Engineer: A tryptophan marks one end of this site on a Nocardia pyrophosphatase, with an arginine-bearing loop at the other. We start from a 64-residue minibinder.

Target: MGWAALTAELDAVSQRYAQHHGIQRTPEWFAMKIAEEAGELVQQFLAATGQGRSRGKSPAELSDSVDDEIADVICHALLLAHQRGTDIQTVIDRKWLRRTEPQ

Starting binder: HYTKEEIEDAVDEFNEAVKAMRKEYERKGSPSRASKNRVFRAGDRLADALGDKELFSFVRRAFQ

Backbone model:
């Protein structure tokens, strides 16, 4: 599944969630969600690597929690890009992979 | 430079501050100056503890 198809499915899920809870999905809201999930990712990662509190979770549960937060960060970043009209593959190609087709 | 406990406390404060600011935003349509400042301070502290003072600067930029 490509970025656009995945993001469309995520947008539908996020829209239903926001509608159910009376949330306006603004760029500011997505930025706050990304920050929130990134903080949670750091917390779970520290716990999973023995650098933080496990908070009653087994090693397997900590590993799953890290993966969950990775997914949460990715999903909210894709949704913010979508709201901004960003072609995320093109940006990744230019910034990270340094791909410039006409060159 | 930071103990494990200090890093854990910094991440706890950041998570609480961001969550509180998000909930305030959802209720009121904008976060208060105090709420934003709490997030900015907590983010700066956590980023410093993790070795990169600019790690969470995107949060501050989102409200400019």
């Amino acid at each position: 599944m490509g970025w656009a198809a995945l993001t469309a499915e995520l947008d539908a899920v996020s829209q239903r969630y926001a509608q159910h809870h009376g949330i306006q999905r603004t760029p500011e809201w997505f930025a706050m969600k990304i920050a929130e999930e990134a903080g949670e990712l750091v917390q779970q990662f520290l716990a999973a690597t023995g650098q933080g509190r496990s908070r009653g979770k087994s090693p397997a549960e900590l590993s799953d929690s890290v993966d969950d937060e990775i997914a949460d960060v990715i999903c909210h970043a894709l949704l913010l890009a979508h709201q901004r009209g960003t072609d995320i593959q093109t940006v990744i190609d230019r910034k990270w992979l340094r791909r410039t087709e006409p060159q | 430079h930071y103990t494990k406990e200090e890093i854990e406390d910094a991440v706890d404060e950041f998570n609480e501050a961001v969550k509180a600011m998000r909930k305030e935003y959802e209720r009121k349509g904008s976060p208060s100056r105090a709420s934003k400042n709490r997030v900015f301070r907590a983010g700066d502290r956590l980023a410093d503890a993790l070795g990169d003072k600019e790690l969470f600067s995107f949060v501050r930029r989102a409200f400019q």

Analyst: All structures and binding effects here are computed, with no experimental test. Swapped residues are always the binder's, and the partners they touch are the target's.

Engineer: The first round tries E5→K, E8→M and E26→L. E5 grazes R53, E8 salt-bridges R53 and R55, and E26 hydrogen-bonds W29.

Analyst: The modelled interface deteriorates sharply, leaving no reliable pose. Removing acids near the target's arginines may contribute. The starting design remains our template, the best so far.

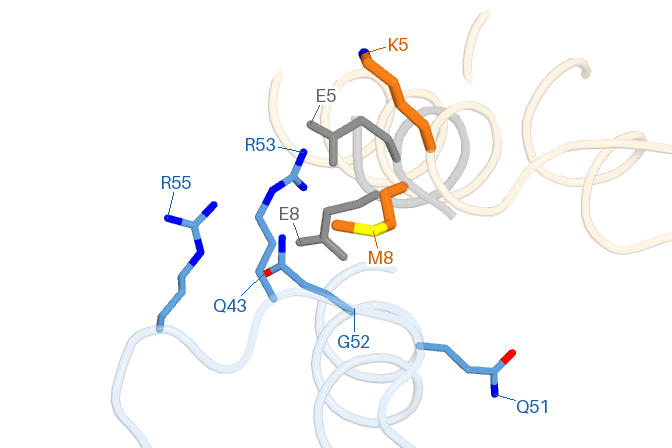
E8→M and E5→K near target R53 and R55, with old side chains gray, new ones orange and target residues blue. Each close-up shows one of several predicted models, with close polar atoms joined by dashes; some don't hold up in repeat predictions, and the text doesn't count them.

Engineer: What about I7→M and R22→H? I7 brushes L46, while R22 lies against M32 and K33 and salt-bridges E36.

Analyst: A large deterioration, with no dependable placement. Shorter and mostly neutral, histidine probably cannot replace that bridge.

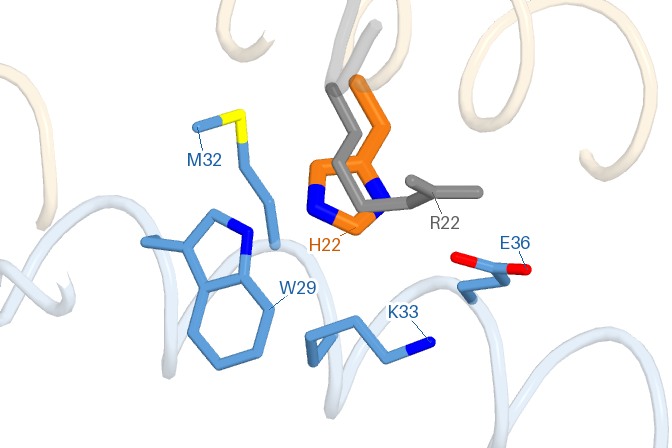
R22→H near target M32, K33 and E36.

Engineer: Next are V11→I, K19→R and F56→Y. V11 touches Q43, K19 pairs with E40, and F56 skims A38.

Analyst: The modelled interface deteriorates badly. I11 adds G39 and V42, R19 keeps its bridge, and Y56 makes only glancing contact. Binder L50 leaves target V42, but these shifts hardly explain the drop.

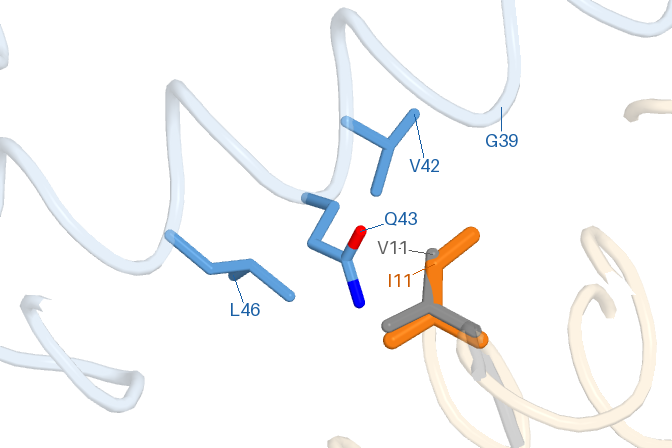
V11→I near target G39, V42 and Q43.

Engineer: And E8→M with F14→Y and L50→M? E8 holds the arginines, F14 covers A35 and G39, and L50 meets V42.

Analyst: Together they bring a steep deterioration. Y14 hydrogen-bonds the A35 backbone, but M50 loses steady contact and M8 cannot form salt bridges, a plausible cost.

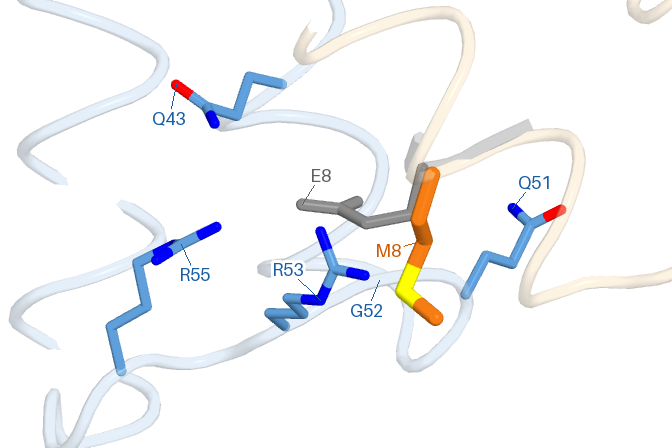
E8→M near target G52, R53 and R55.

Engineer: Try N15→F, V18→A and F56→M. N15 hydrogen-bonds the G39 backbone, V18 rests on A35 and E36, and F56 brushes A38.

Analyst: The interface deteriorates so far that its pose becomes uncertain. Phenylalanine may crowd the target helix while alanine leaves a gap.

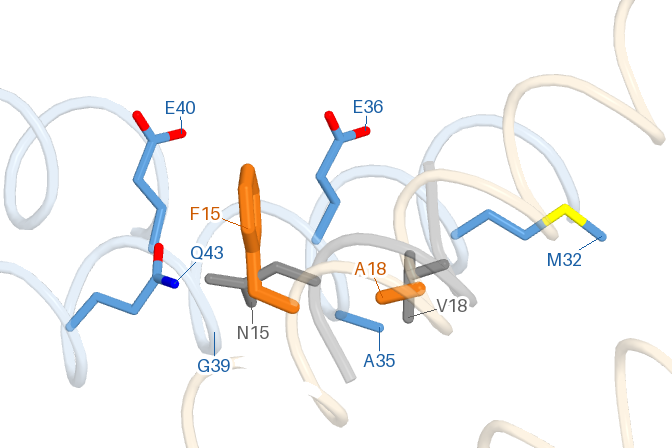
N15→F and V18→A near target A35, E36 and G39.

Engineer: Now R22→H, E26→L and F63→Y. R22 pairs with E36, E26 bonds to W29, and F63 contacts E28 and M32.

Analyst: Again it deteriorates severely, without a trustworthy pose. Giving up neighbouring polar links could be responsible.

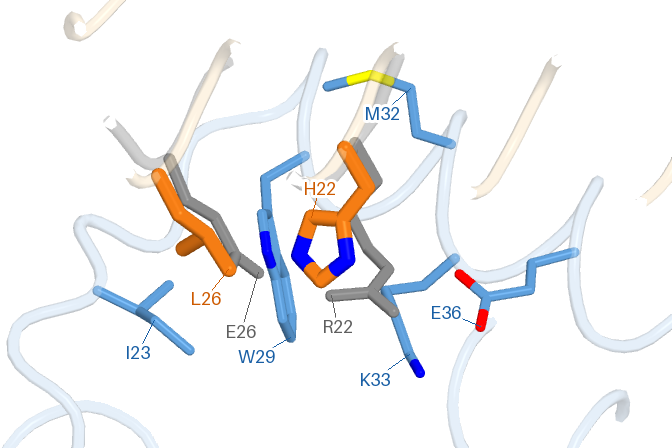
R22→H and E26→L, overlaid on the earlier pose, near target W29 and E36.

Engineer: How about Y25→F, E26→R and L50→K? Y25 hydrogen-bonds T26, E26 meets I23 and W29, and L50 touches V42.

Analyst: The deterioration is large, and no clear arrangement emerges. Phenylalanine lacks the hydroxyl and arginine cannot accept W29's hydrogen bond, so that end may loosen.

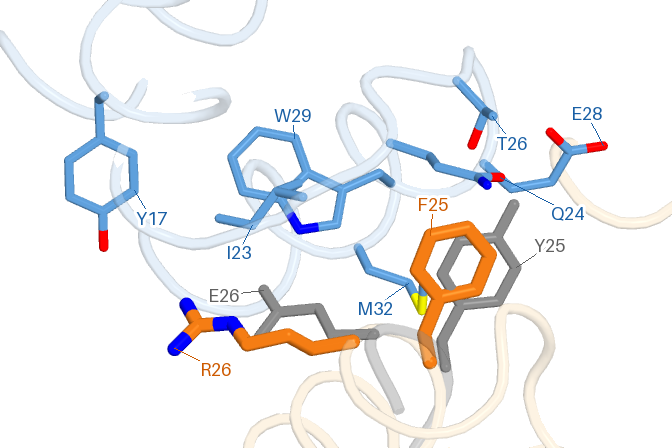
Y25→F and E26→R near target T26 and W29.

Engineer: Take F14→Y, A47→G and F63→W. F14 lies over A35 and G39, A47 has no lasting contact, and F63 meets E28 and M32.

Analyst: The modelled interface improves, making this the template. Y14 bonds to the A35 backbone, while W63 hydrogen-bonds E28 and extends to A31 and A35. Binder N15 gains a bond to target Q43, though binder K19 and L50 lose their partners. Rings that both pack and donate hydrogen bonds probably help, but neither is tested alone.

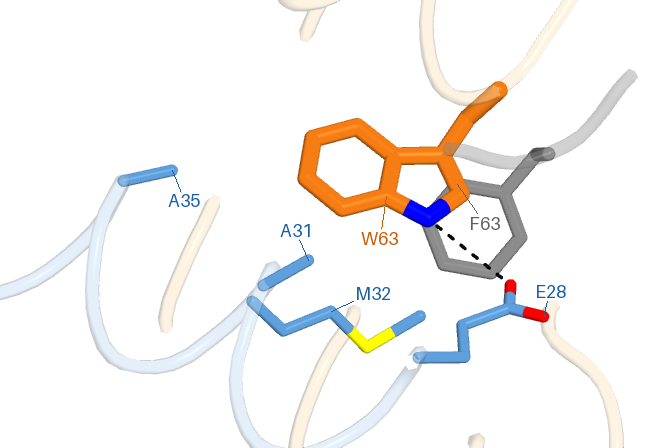
F63→W near target E28, A31, M32 and A35.

Engineer: Then I7→K and P31→V? I7 grazes L46, and P31 now rests against M32.

Analyst: Another improvement, and both are carried forward. K7 hydrogen-bonds Q51, whereas V31 only skims M32. Lysine's long reach and polar tip seem to suit the edge of the target loop.

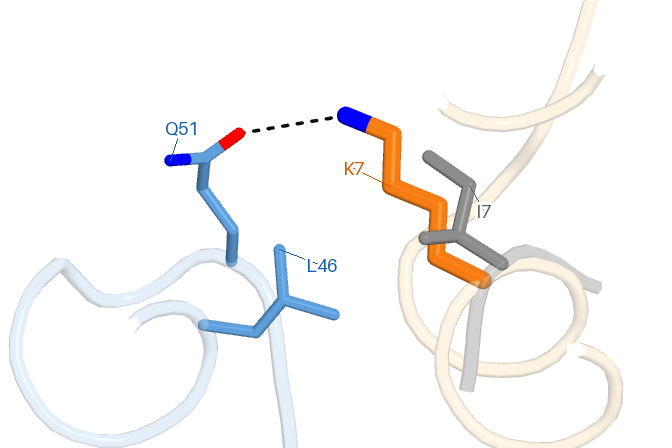
I7→K near target L46 and Q51.

Engineer: What of T3→S, G43→L and A62→V? None of these binder positions steadily touches the target.

Analyst: The interface improves, so all join the template. They still make no steady contact, but binder F56 settles onto target A38, G39 and V42. The effect may be indirect, through the binder's own packing or helix stability.

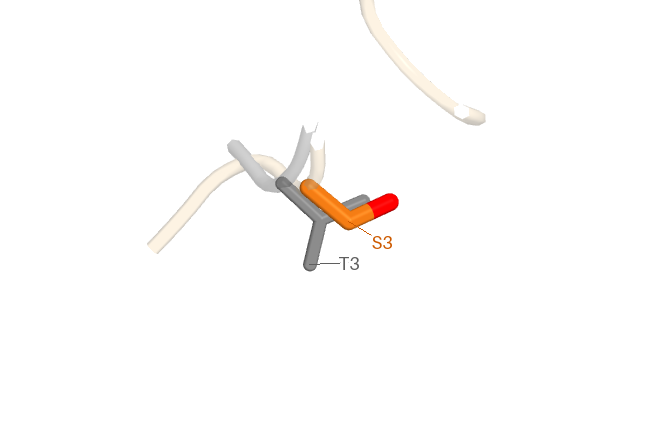
T3→S, with no target residue close enough to draw.

Engineer: Consider K7→L, Y14→F and N15→F. The old residues hydrogen-bond Q51, the A35 backbone and Q43, respectively.

Analyst: The interface deteriorates heavily and has no settled pose. Each swap removes a bonding group, which likely adds up.

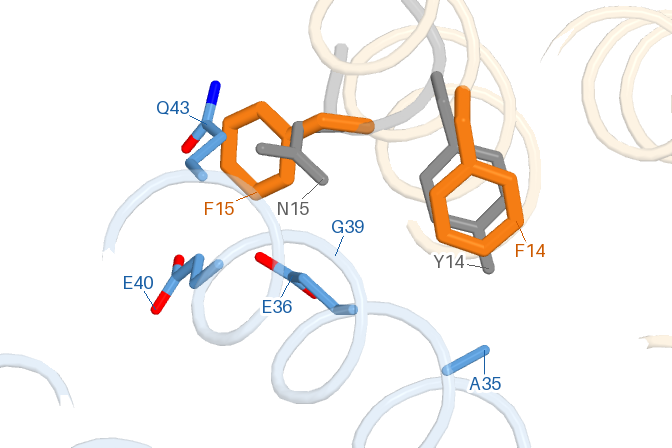
N15→F and Y14→F near target A35, G39 and Q43.

Engineer: Next, Y25→I, V31→F and F58→L. Y25 spans T26, E28, W29 and M32, V31 brushes E28 and M32, and F58 covers I34 and A35.

Analyst: A major deterioration follows, with the placement unresolved. Smaller replacements for the rings may leave the target's nonpolar surface poorly covered.

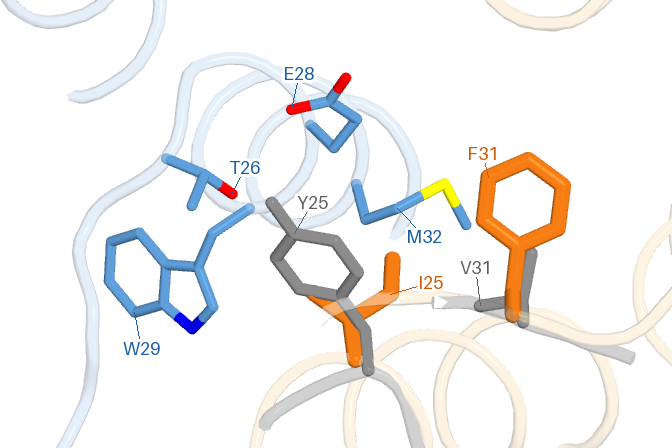
Y25→I and V31→F near target W29 and M32.

Engineer: And E8→V, D9→Y and F56→M? Both acids pair with the loop arginines, and F56 lies across A38, G39 and V42.

Analyst: The modelled interface deteriorates drastically, yielding no credible pose. Lost charge pairing is one likely cause, and the lost ring another.

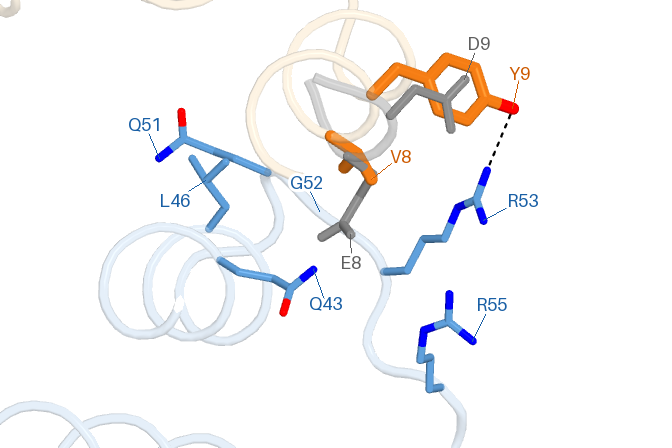
E8→V and D9→Y near target R53 and R55.

Engineer: Suppose we use K4→F and L50→K. K4 hydrogen-bonds the G50 backbone, and L50 skims V42 and L46.

Analyst: It deteriorates markedly. F4 touches Q51 without that bond, K50 only grazes L46, and binder K7 and N15 lose their hydrogen bonds. The target loop may need a donor here.

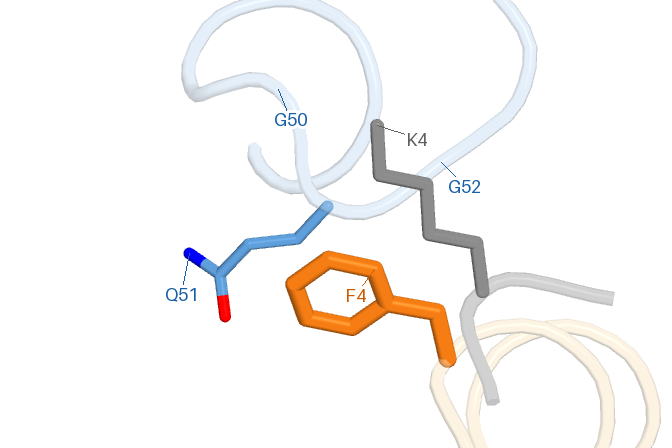
K4→F near target G50, Q51 and G52.

Engineer: What happens with K7→E, E8→Q and L50→T? K7 bonds to Q51, E8 bridges to R55, and L50 brushes V42 and L46.

Analyst: The result is a large deterioration. E7 drops Q51 and T50 has no steady partner. Q8 keeps glutamate's packing and its bond to the R53 backbone but loses the salt bridge, hinting that charge matters beyond shape.

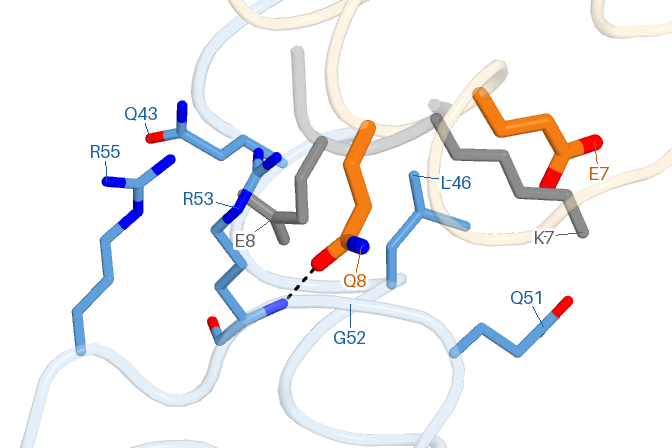
E8→Q and K7→E near target Q51, R53 and R55.

Engineer: Now N15→H and M21→L. N15 sits against G39 and bonds to Q43, while M21 touches M32.

Analyst: The interface deteriorates greatly. L21 retains M32, but H15 leaves G39 and bonds to E40 instead. Binder E8 loses target R55, and binder F56 and W63 shed some packing, suggesting a shifted fit.

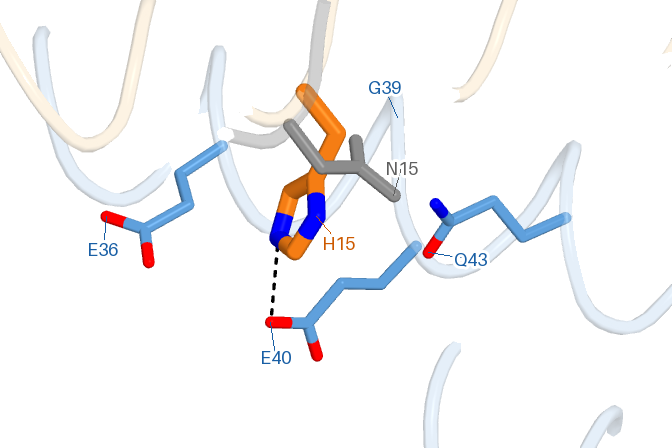
N15→H near target E36, G39, E40 and Q43.

Engineer: How do N15→S, V18→L and R22→H fare? N15 bonds to Q43, V18 meets A35 and E36, and R22 pairs with E36.

Analyst: They cause a severe deterioration, with no reliable docking. Serine may fall short and leucine may crowd. R22→H recurs in such losses, but never alone.

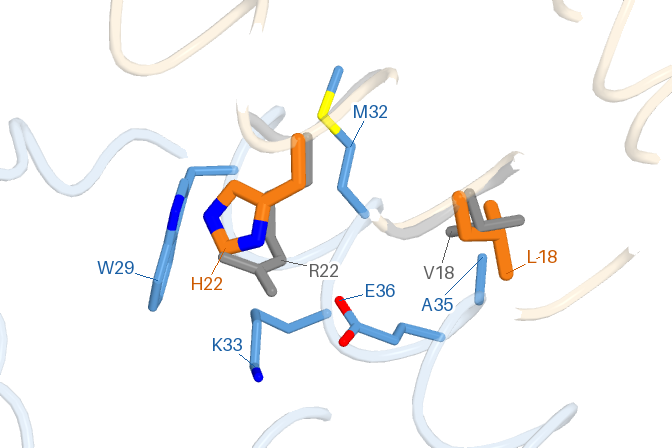
R22→H and V18→L, overlaid on the earlier pose, near target A35 and E36.

Engineer: Take E5→W, M21→Y and Y25→H. E5 has no steady partner, M21 touches M32, and Y25 reaches T26, E28, W29 and M32.

Analyst: The modelled interface deteriorates steeply. Y21 keeps M32, and H25 holds only that residue. W5 lands on Q51, G52 and R53, perhaps disturbing the loop, since binder K4 loses its contacts and binder D12 its bridge to R53.

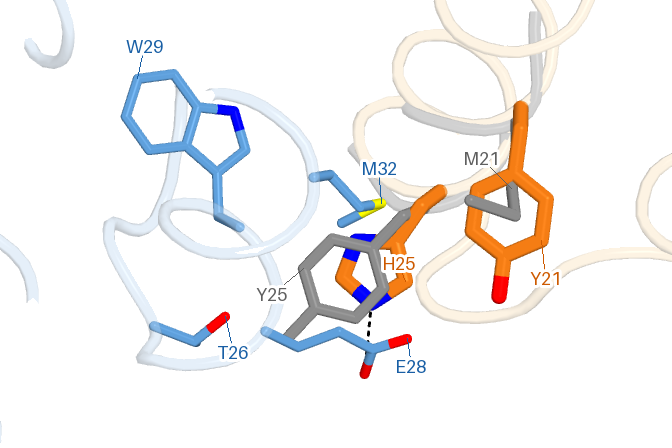
Y25→H and M21→Y near target T26, W29 and M32.

Engineer: Which design comes out best overall?

Analyst: The template carrying T3→S, I7→K, F14→Y, P31→V, G43→L, A47→G, A62→V and F63→W. Its modelled interface is greatly improved over the start and confidently predicted.

Final binder: HYSKEEKEDAVDEYNEAVKAMRKEYERKGSVSRASKNRVFRALDRLGDALGDKELFSFVRRVWQ

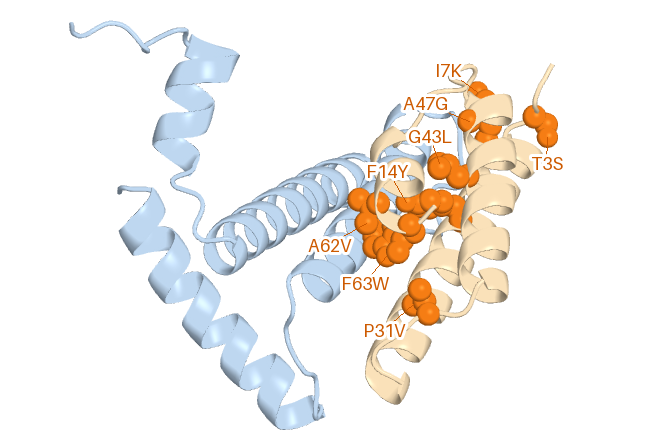
The final complex, with the target pale blue, the binder pale orange and changed side chains as orange spheres.

Engineer: So what does this target want from a binder?

Analyst: At the target loop, the predictions favor binder acids E8, D9 and D12 facing R53 and R55, with K4 and K7 donating hydrogen bonds to G50 and Q51. Along the target helix, they favor compact V11, N15 and V18, with R22 reaching E36. Binder rings Y14, F56, F58 and W63 cover the small and nonpolar target residues from A31 to V42, with Y14 and W63 also hydrogen-bonding. Around target W29 and M32, binder M21 and Y25 provide packing, and Y25 and E26 add hydrogen bonds.

They disfavor neutralizing the acids, stripping hydrogen-bonding groups, shrinking the rings or replacing N15 or R22. Because the swaps come in groups, each position's preference remains an inference.